# Interface substitutions in a minibinder against a GXWXG protein

The starting design is a 63-residue minibinder that rests its second and third helices against a GXWXG protein from Opisthokonta. All structures and outcomes described here are model predictions, not experimental findings.

Target sequence: MSSLEQKFEELTKKEGHVDEADIAAIFDQSKPVEPEYLIGQWEGGSFDTGHPTHELLKTHNWAGKNFHTVDDVEPIVLYDSAGARLRETKFRGVVSAAMIYDNFPIIDSFRYISHNVVIGGMNNKLIPKEAGTYYFYLRKIVG

Starting binder sequence: MPYAFLSEEKREVYRELKRQRENPMARFMKATVEVLIRRAEKGDEKAERIAQRMLESLKEMLQ

Computed backbone of the complex, before any changes:
């Protein structure tokens, strides 16, 4: 297990507040992924950095994403009126897979953590930059 | 005193989000604004600024 993966897993287990800078450092050091890597069903979580999206999704139990194809993505499994697509975008200096919402001004950018584990950073145009970046992670459901 | 820090114009934007029950973006943004409003009512000045800027942006989008 890499040092980066160890730090990531420690933060996913932390109860209470997580410093966004610690998550951002992990994200920035993480390798890109191709869109095709994300095909499948994923469950996930997020980090309590104080971003309102963390609190919102925790209370609504919106935990999973389903990537049928790069053009057919369910970005919030329990919210079936939302759709998305996968493309490569440049975010924080690195070109990597991103999920672009069809009906929301939201782009989720992904990086590789370990086999079947990715980290995401959400850019929502309607949330001021002062709120920071909402960071989350996905673990692939493999049976 | 809910929403005391909001102008009447911004209160009306919030009410419009509530009326758009079948618009999934409006529902998602309404829920996000509600988190920030609750924090602002407890004295969180950063949450207050963020809520006000979100409602201003949403006003333009809903028109």
């Amino acid at each position: 297990m890499s040092s980066l993966e160890q730090k990531f897993e420690e933060l996913t287990k932390k109860e209470g507040h997580v410093d966004e800078a610690d998550i951002a450092a992990i994200f920035d050091q993480s390798k890109p992924v191709e869109p095709e890597y994300l095909i499948g069903q994923w469950e996930g979580g997020s980090f309590d950095t104080g971003h309102p999206t963390h609190e919102l999704l925790k209370t609504h139990n919106w935990a999973g994403k389903n990537f049928h194809t790069v053009d057919d993505v369910e970005p919030i499994v329990l919210y079936d009126s939302a759709g998305a697509r996968l493309r490569e975008t440049k975010f924080r200096g690195v070109v990597s897979a991103a999920m672009i919402y069809d009906n929301f001004p939201i782009i989720d950018s992904f990086r590789y953590i370990s086999h079947n584990v990715v980290i995401g950073g959400m850019n929502n145009k309607l949330i001021p930059k002062e709120a920071g970046t909402y960071y989350f992670y996905l673990r692939k459901i493999v049976g | 005193m809910p929403y005391a820090f909001l102008s009447e114009e911004k209160r009306e934007v919030y009410r419009e989000l509530k009326r758009q029950r079948e618009n999934p973006m409006a529902r998602f943004m309404k829920a996000t604004v509600e988190v920030l409003i609750r924090r602002a009512e407890k004295g969180d000045e950063k949450a207050e600024r963020i809520a006000q800027r979100m409602l201003e942006s949403l006003k333009e989008m809903l028109q």

On binder helix 2, P24, M25 and F28 meet target F104, while F28, A31, T32, V35 and L36 cover a helical patch around target P52 and L56. Binder R38 and R39 form salt bridges with target E55. Helix 3 follows the target from L126 to A131. Substitution positions always refer to the binder.

## 1. Positions 31 and 46

Changing A to I at position 31 and K to R at position 46 lowers predicted affinity. In the starting design, binder A31 touches target L56, and binder K46 hydrogen-bonds to the backbone of target E130. The mutant cannot be placed reliably, so its contacts offer no explanation.

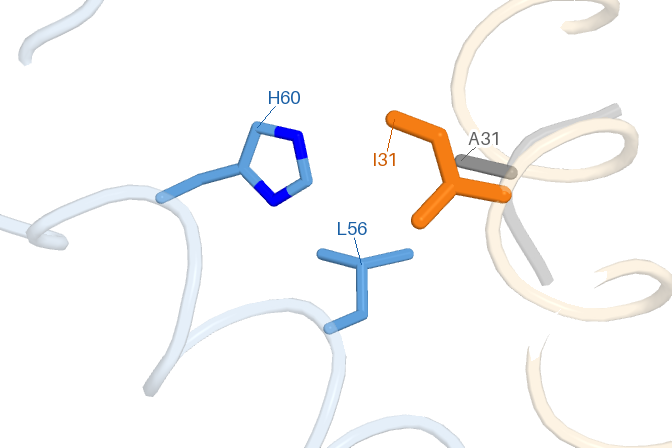
A to I at binder position 31 near target L56 and H60, with the old side chain gray, the new one orange and target residues blue. Dashes in these pictures mark polar contacts in a single prediction; the description keeps to bonds found in a majority of the models.

## 2. Positions 27 and 38

R to D at position 27 with R to I at position 38 is predicted to be damaging. Binder R27 only grazes target Y79, whereas R38 pairs with target E55. Losing that salt bridge is a plausible cause, but the mutant's placement is uncertain.

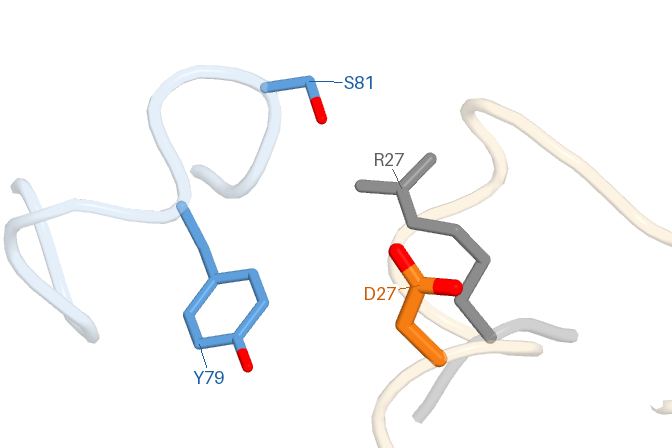
R to D at position 27, beside target Y79 and S81.

## 3. Positions 25 and 53

M to Q at position 25 and R to E at position 53 are predicted to be tolerated, without gain. Glutamine keeps methionine's contact with target F104. Glutamate replaces a salt bridge to target E130 with a nearby like charge, but binder R49 takes over the pairing, which may compensate.

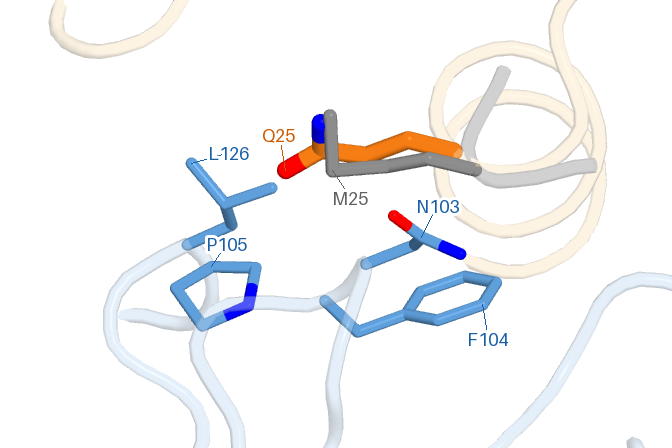
M to Q at position 25, with target N103, F104, P105 and L126.

## 4. Positions 36 and 53

With L to Y at position 36 and R to K at position 53, predicted affinity is about the same. Both new side chains appear to fill the old roles: tyrosine lies against target P52, and lysine retains the contact with target P128 and the salt bridge to E130.

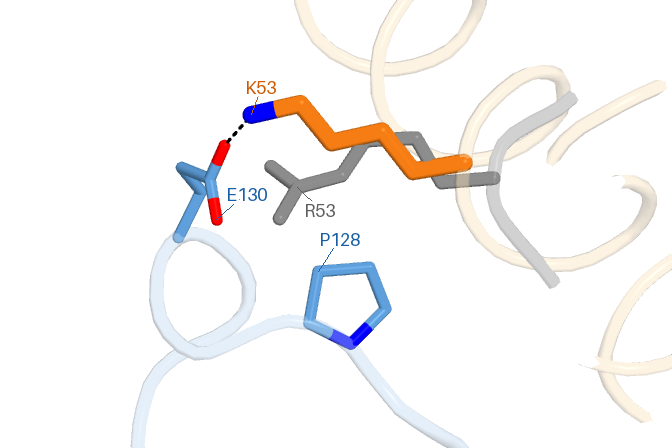
R to K at position 53, beside target P128 and E130.

## 5. Positions 53 and 58

R to E at position 53 plus L to M at position 58 has little predicted effect. Binder R49 again inherits the salt bridge to target E130. Methionine loses leucine's contact with target L126, but binder M25 now reaches that residue, possibly offsetting the loss.

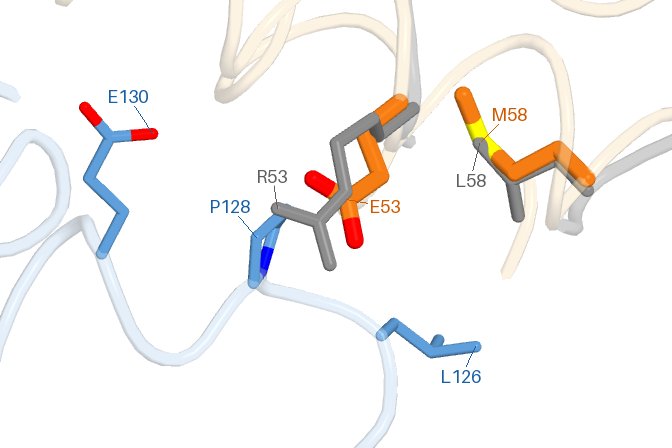
R to E at position 53 and L to M at position 58, with target L126, P128 and E130.

## 6. Positions 24 and 38

P to L at position 24 together with R to W at position 38 is expected to hurt. The mutant gives up a rigid proline against target F104 and a salt bridge to target E55. Either loss could matter, and no dependable bound arrangement emerges to distinguish them.

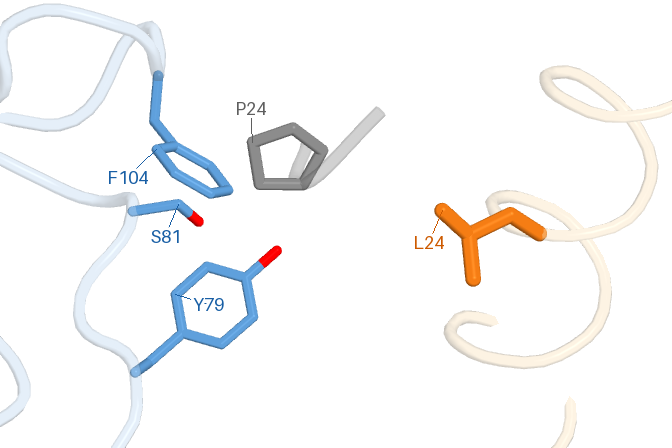
P to L at position 24, overlaid on the earlier design's pose, with target Y79, S81 and F104.

## 7. Positions 29 and 32

For M to F at position 29 and T to Y at position 32, the predicted effect is negative. Binder M29 originally contacts target L126, and T32 sits against target P52 and I127. Two aromatic rings may crowd this area, although the mutant's position is too uncertain to confirm it.

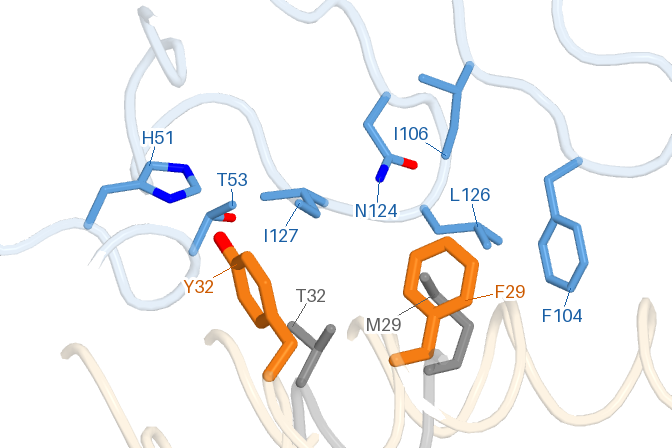
M to F at position 29 and T to Y at position 32, near target T53, F104, L126 and I127.

## 8. Positions 28 and 50

F to S at position 28 and I to M at position 50 leave predicted affinity essentially unchanged. Serine touches target Y79 instead of L56 and F104, while methionine preserves contacts with target P128, E130 and A131. Binder M25 gains target L126, and binder M54 loses target I127. The ring seems dispensable in this context, and the starting design remains the current lead.

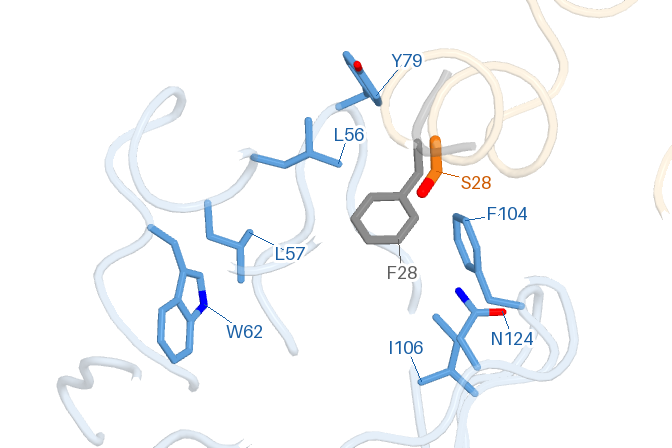
F to S at position 28, with target residues including L56, Y79 and F104.

## 9. Positions 32 and 35

T to I at position 32 with V to I at position 35 is predicted to be advantageous, and this mutant becomes the current lead. Both isoleucines keep contact with target P52 and newly reach L56, although position 32 loses target I127. Binder M25 also gains target L126. Fuller coverage of the nonpolar helical patch probably explains the improvement.

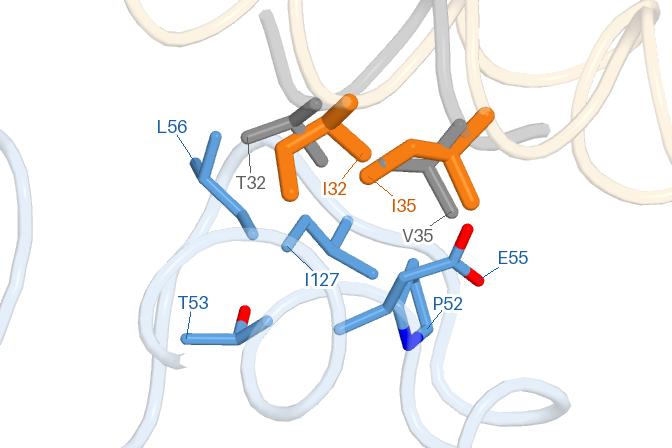
T to I at position 32 and V to I at position 35, with target P52, E55, L56 and I127.

## 10. Positions 32 and 53

I to T at position 32 combined with R to E at position 53 is predicted to be neutral, so the current lead keeps I32. Threonine retains target P52 but loses L56. Position 53 trades its salt bridge with target E130 for contact with P128, and binder R27 leaves target Y79. Tolerance of this reversal hints that binder I35 supplies much of the preceding gain.

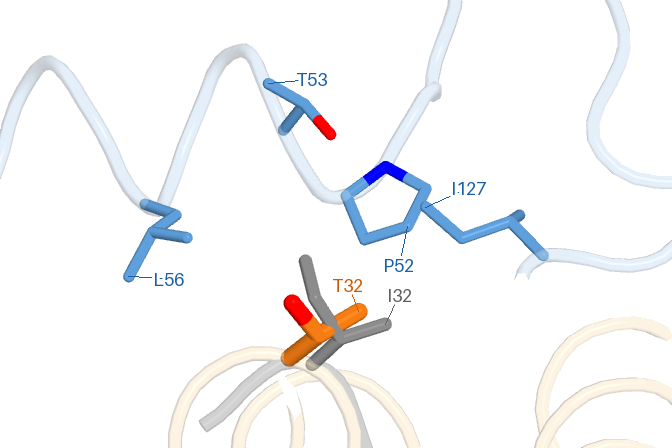
I to T at position 32, among target P52, T53, L56 and I127.

## 11. Positions 25 and 31

After M to Q at position 25 and A to E at position 31, predicted affinity is higher, and both substitutions are carried forward. Glutamine keeps contact with target F104 and L126 and adds a hydrogen bond to the backbone of N103. Glutamate stays against target L56 while hydrogen-bonding to H60 and Y79, which alanine's side chain cannot do. Binder I32 also reaches target I127.

The gain likely comes from adding polar bonds while preserving packing. Binder Q25 brings neither its hydrogen bond nor a gain in mutant 3, which points toward E31 or the combination.

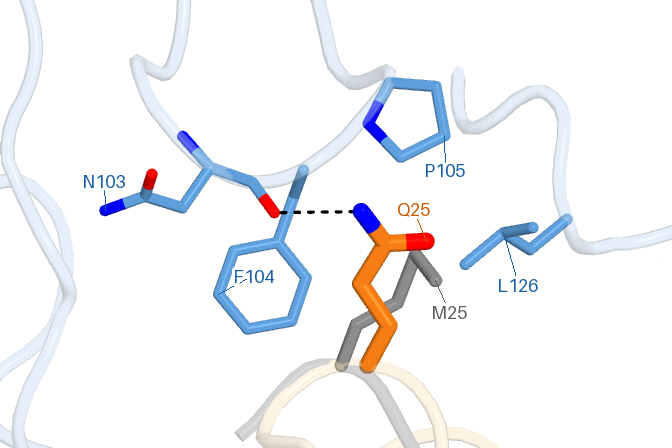
M to Q at position 25, beside target N103, F104, P105 and L126.

## 12. Positions 32 and 50

I to Y at position 32 and I to Y at position 50 give lower predicted affinity. The tyrosines keep the old contacts and add hydrogen bonds to target T53 and the E130 backbone, respectively. However, binder P24, Q25 and M54 lose target F104, L126 and P128, respectively, suggesting that the bulky rings disturb the wider fit.

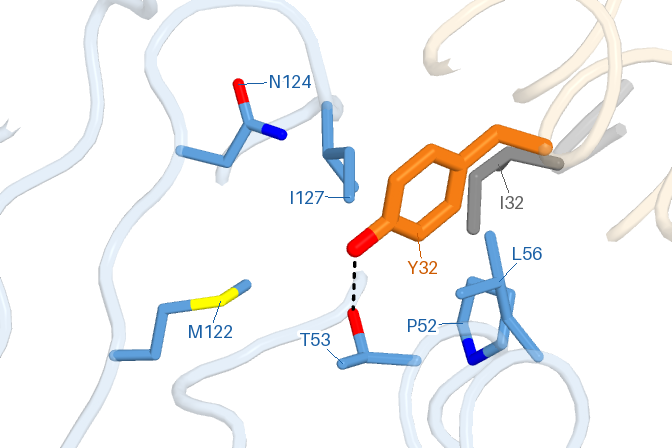
I to Y at position 32, with target residues including P52, T53, L56 and I127.

## 13. Positions 24 and 54

P to W at position 24 with M to I at position 54 is predicted to be severely damaging. Tryptophan meets target N103 instead of F104, and binder Q25 loses target L126. Isoleucine keeps methionine's contact with target P128, so the proline replacement is the likelier cause, consistent with mutant 6.

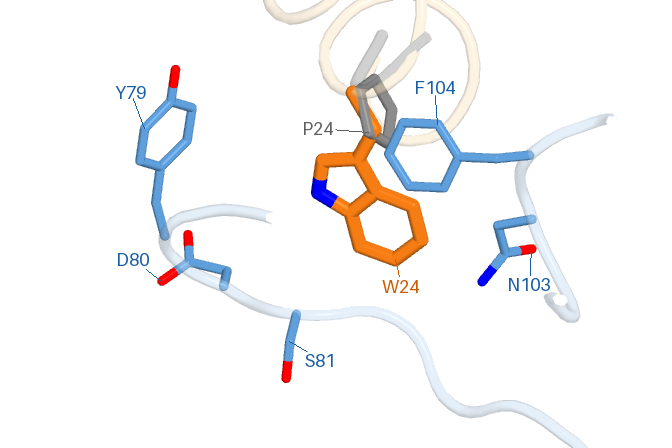
P to W at position 24, near target Y79, N103 and F104.

## 14. Positions 27 and 39

R to Y at position 27 and R to E at position 39 are predicted to be tolerated, and the current lead stands. Tyrosine maintains contact with target Y79. Glutamate forfeits arginine's bonds to target E55 and the G50 backbone. New contacts from binder F28, K46 and M54 to target L126, E130 and I127, respectively, may make up the difference.

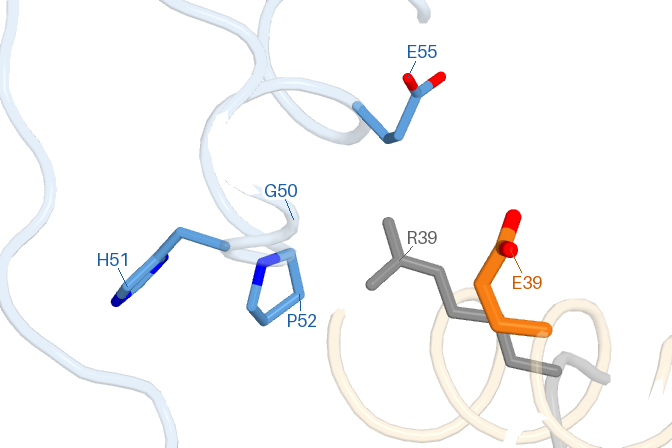
R to E at position 39, with target G50, H51, P52 and E55.

## 15. Positions 53 and 54

R to L at position 53 plus M to S at position 54 is expected to help, and both enter the current lead. Leucine gives up the salt bridge to target E130 but lies against both E130 and P128. The smaller serine still touches target P128. A nonpolar side chain at position 53 may suit the proline ring, though neither substitution is tested alone.

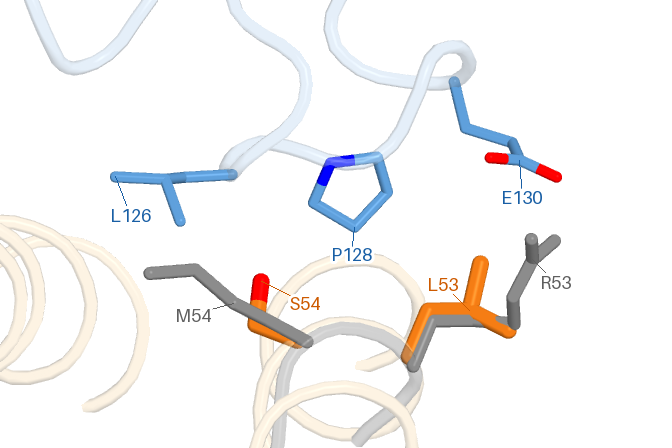
R to L at position 53 and M to S at position 54, with target L126, P128 and E130.

## 16. Positions 28 and 57

F to L at position 28 and S to Q at position 57 have a negative predicted effect. Leucine keeps target Y79, F104 and L126 but loses L56 and I127. Glutamine hydrogen-bonds to the backbone of target K125, where serine has no persistent contact. Reduced packing may be responsible, but serine at position 28 is tolerated in mutant 8, so the cost may depend on context or come from binder Q57.

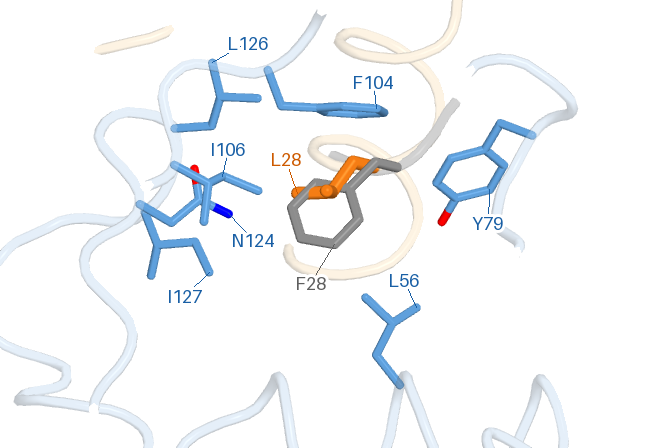
F to L at position 28, among target L56, Y79, F104, L126 and I127.

## 17. Positions 34 and 48

E to D at position 34 and E to R at position 48 raise predicted affinity, and both are kept. Neither position contacts the target consistently before or after, so the contacts do not explain the gain.

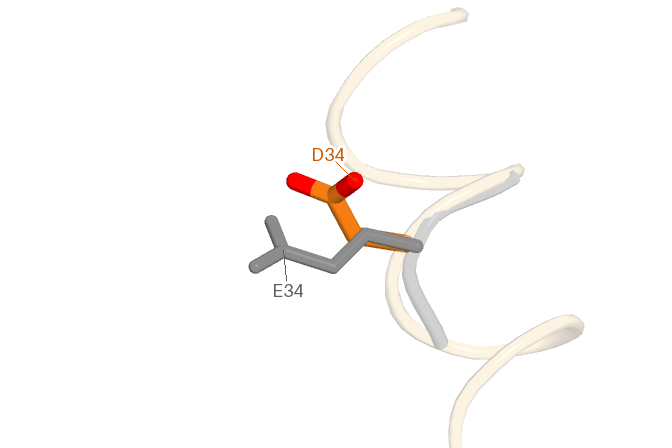
E to D at position 34, with no target residue near enough to be drawn.

## Final design and interface preferences

Mutant 17 is the best design overall, with much higher predicted affinity than the start and a confidently modelled interface. It combines Q25, E31, I32, D34, I35, R48, L53 and S54.

Final binder sequence: MPYAFLSEEKREVYRELKRQRENPQARFMKEIVDILIRRAEKGDEKARRIAQLSLESLKEMLQ

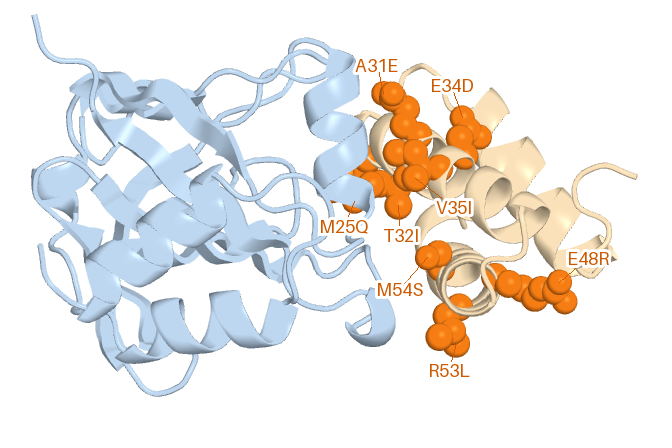
The final complex, with the target pale blue, the binder pale orange and side chains that differ from the start as orange spheres.

The predictions favor a binder whose helix 2 covers target P52 and L56 with aliphatic side chains, here I32 and I35. They favor hydrogen-bonding groups alongside this packing: binder E31 toward target H60 and Y79, and binder Q25 toward the backbone of target N103. On helix 3, they favor nonpolar I50 and L53 with a small S54 around target P128. The salt bridges from binder positions 39 and 53 appear dispensable.

Although the evidence comes from paired substitutions, the predictions also favor retaining binder P24 against target F104, binder R38 against target E55 and, less certainly, binder F28. They argue against tyrosine at position 32, even when it adds a hydrogen bond, and against large replacements for proline at position 24.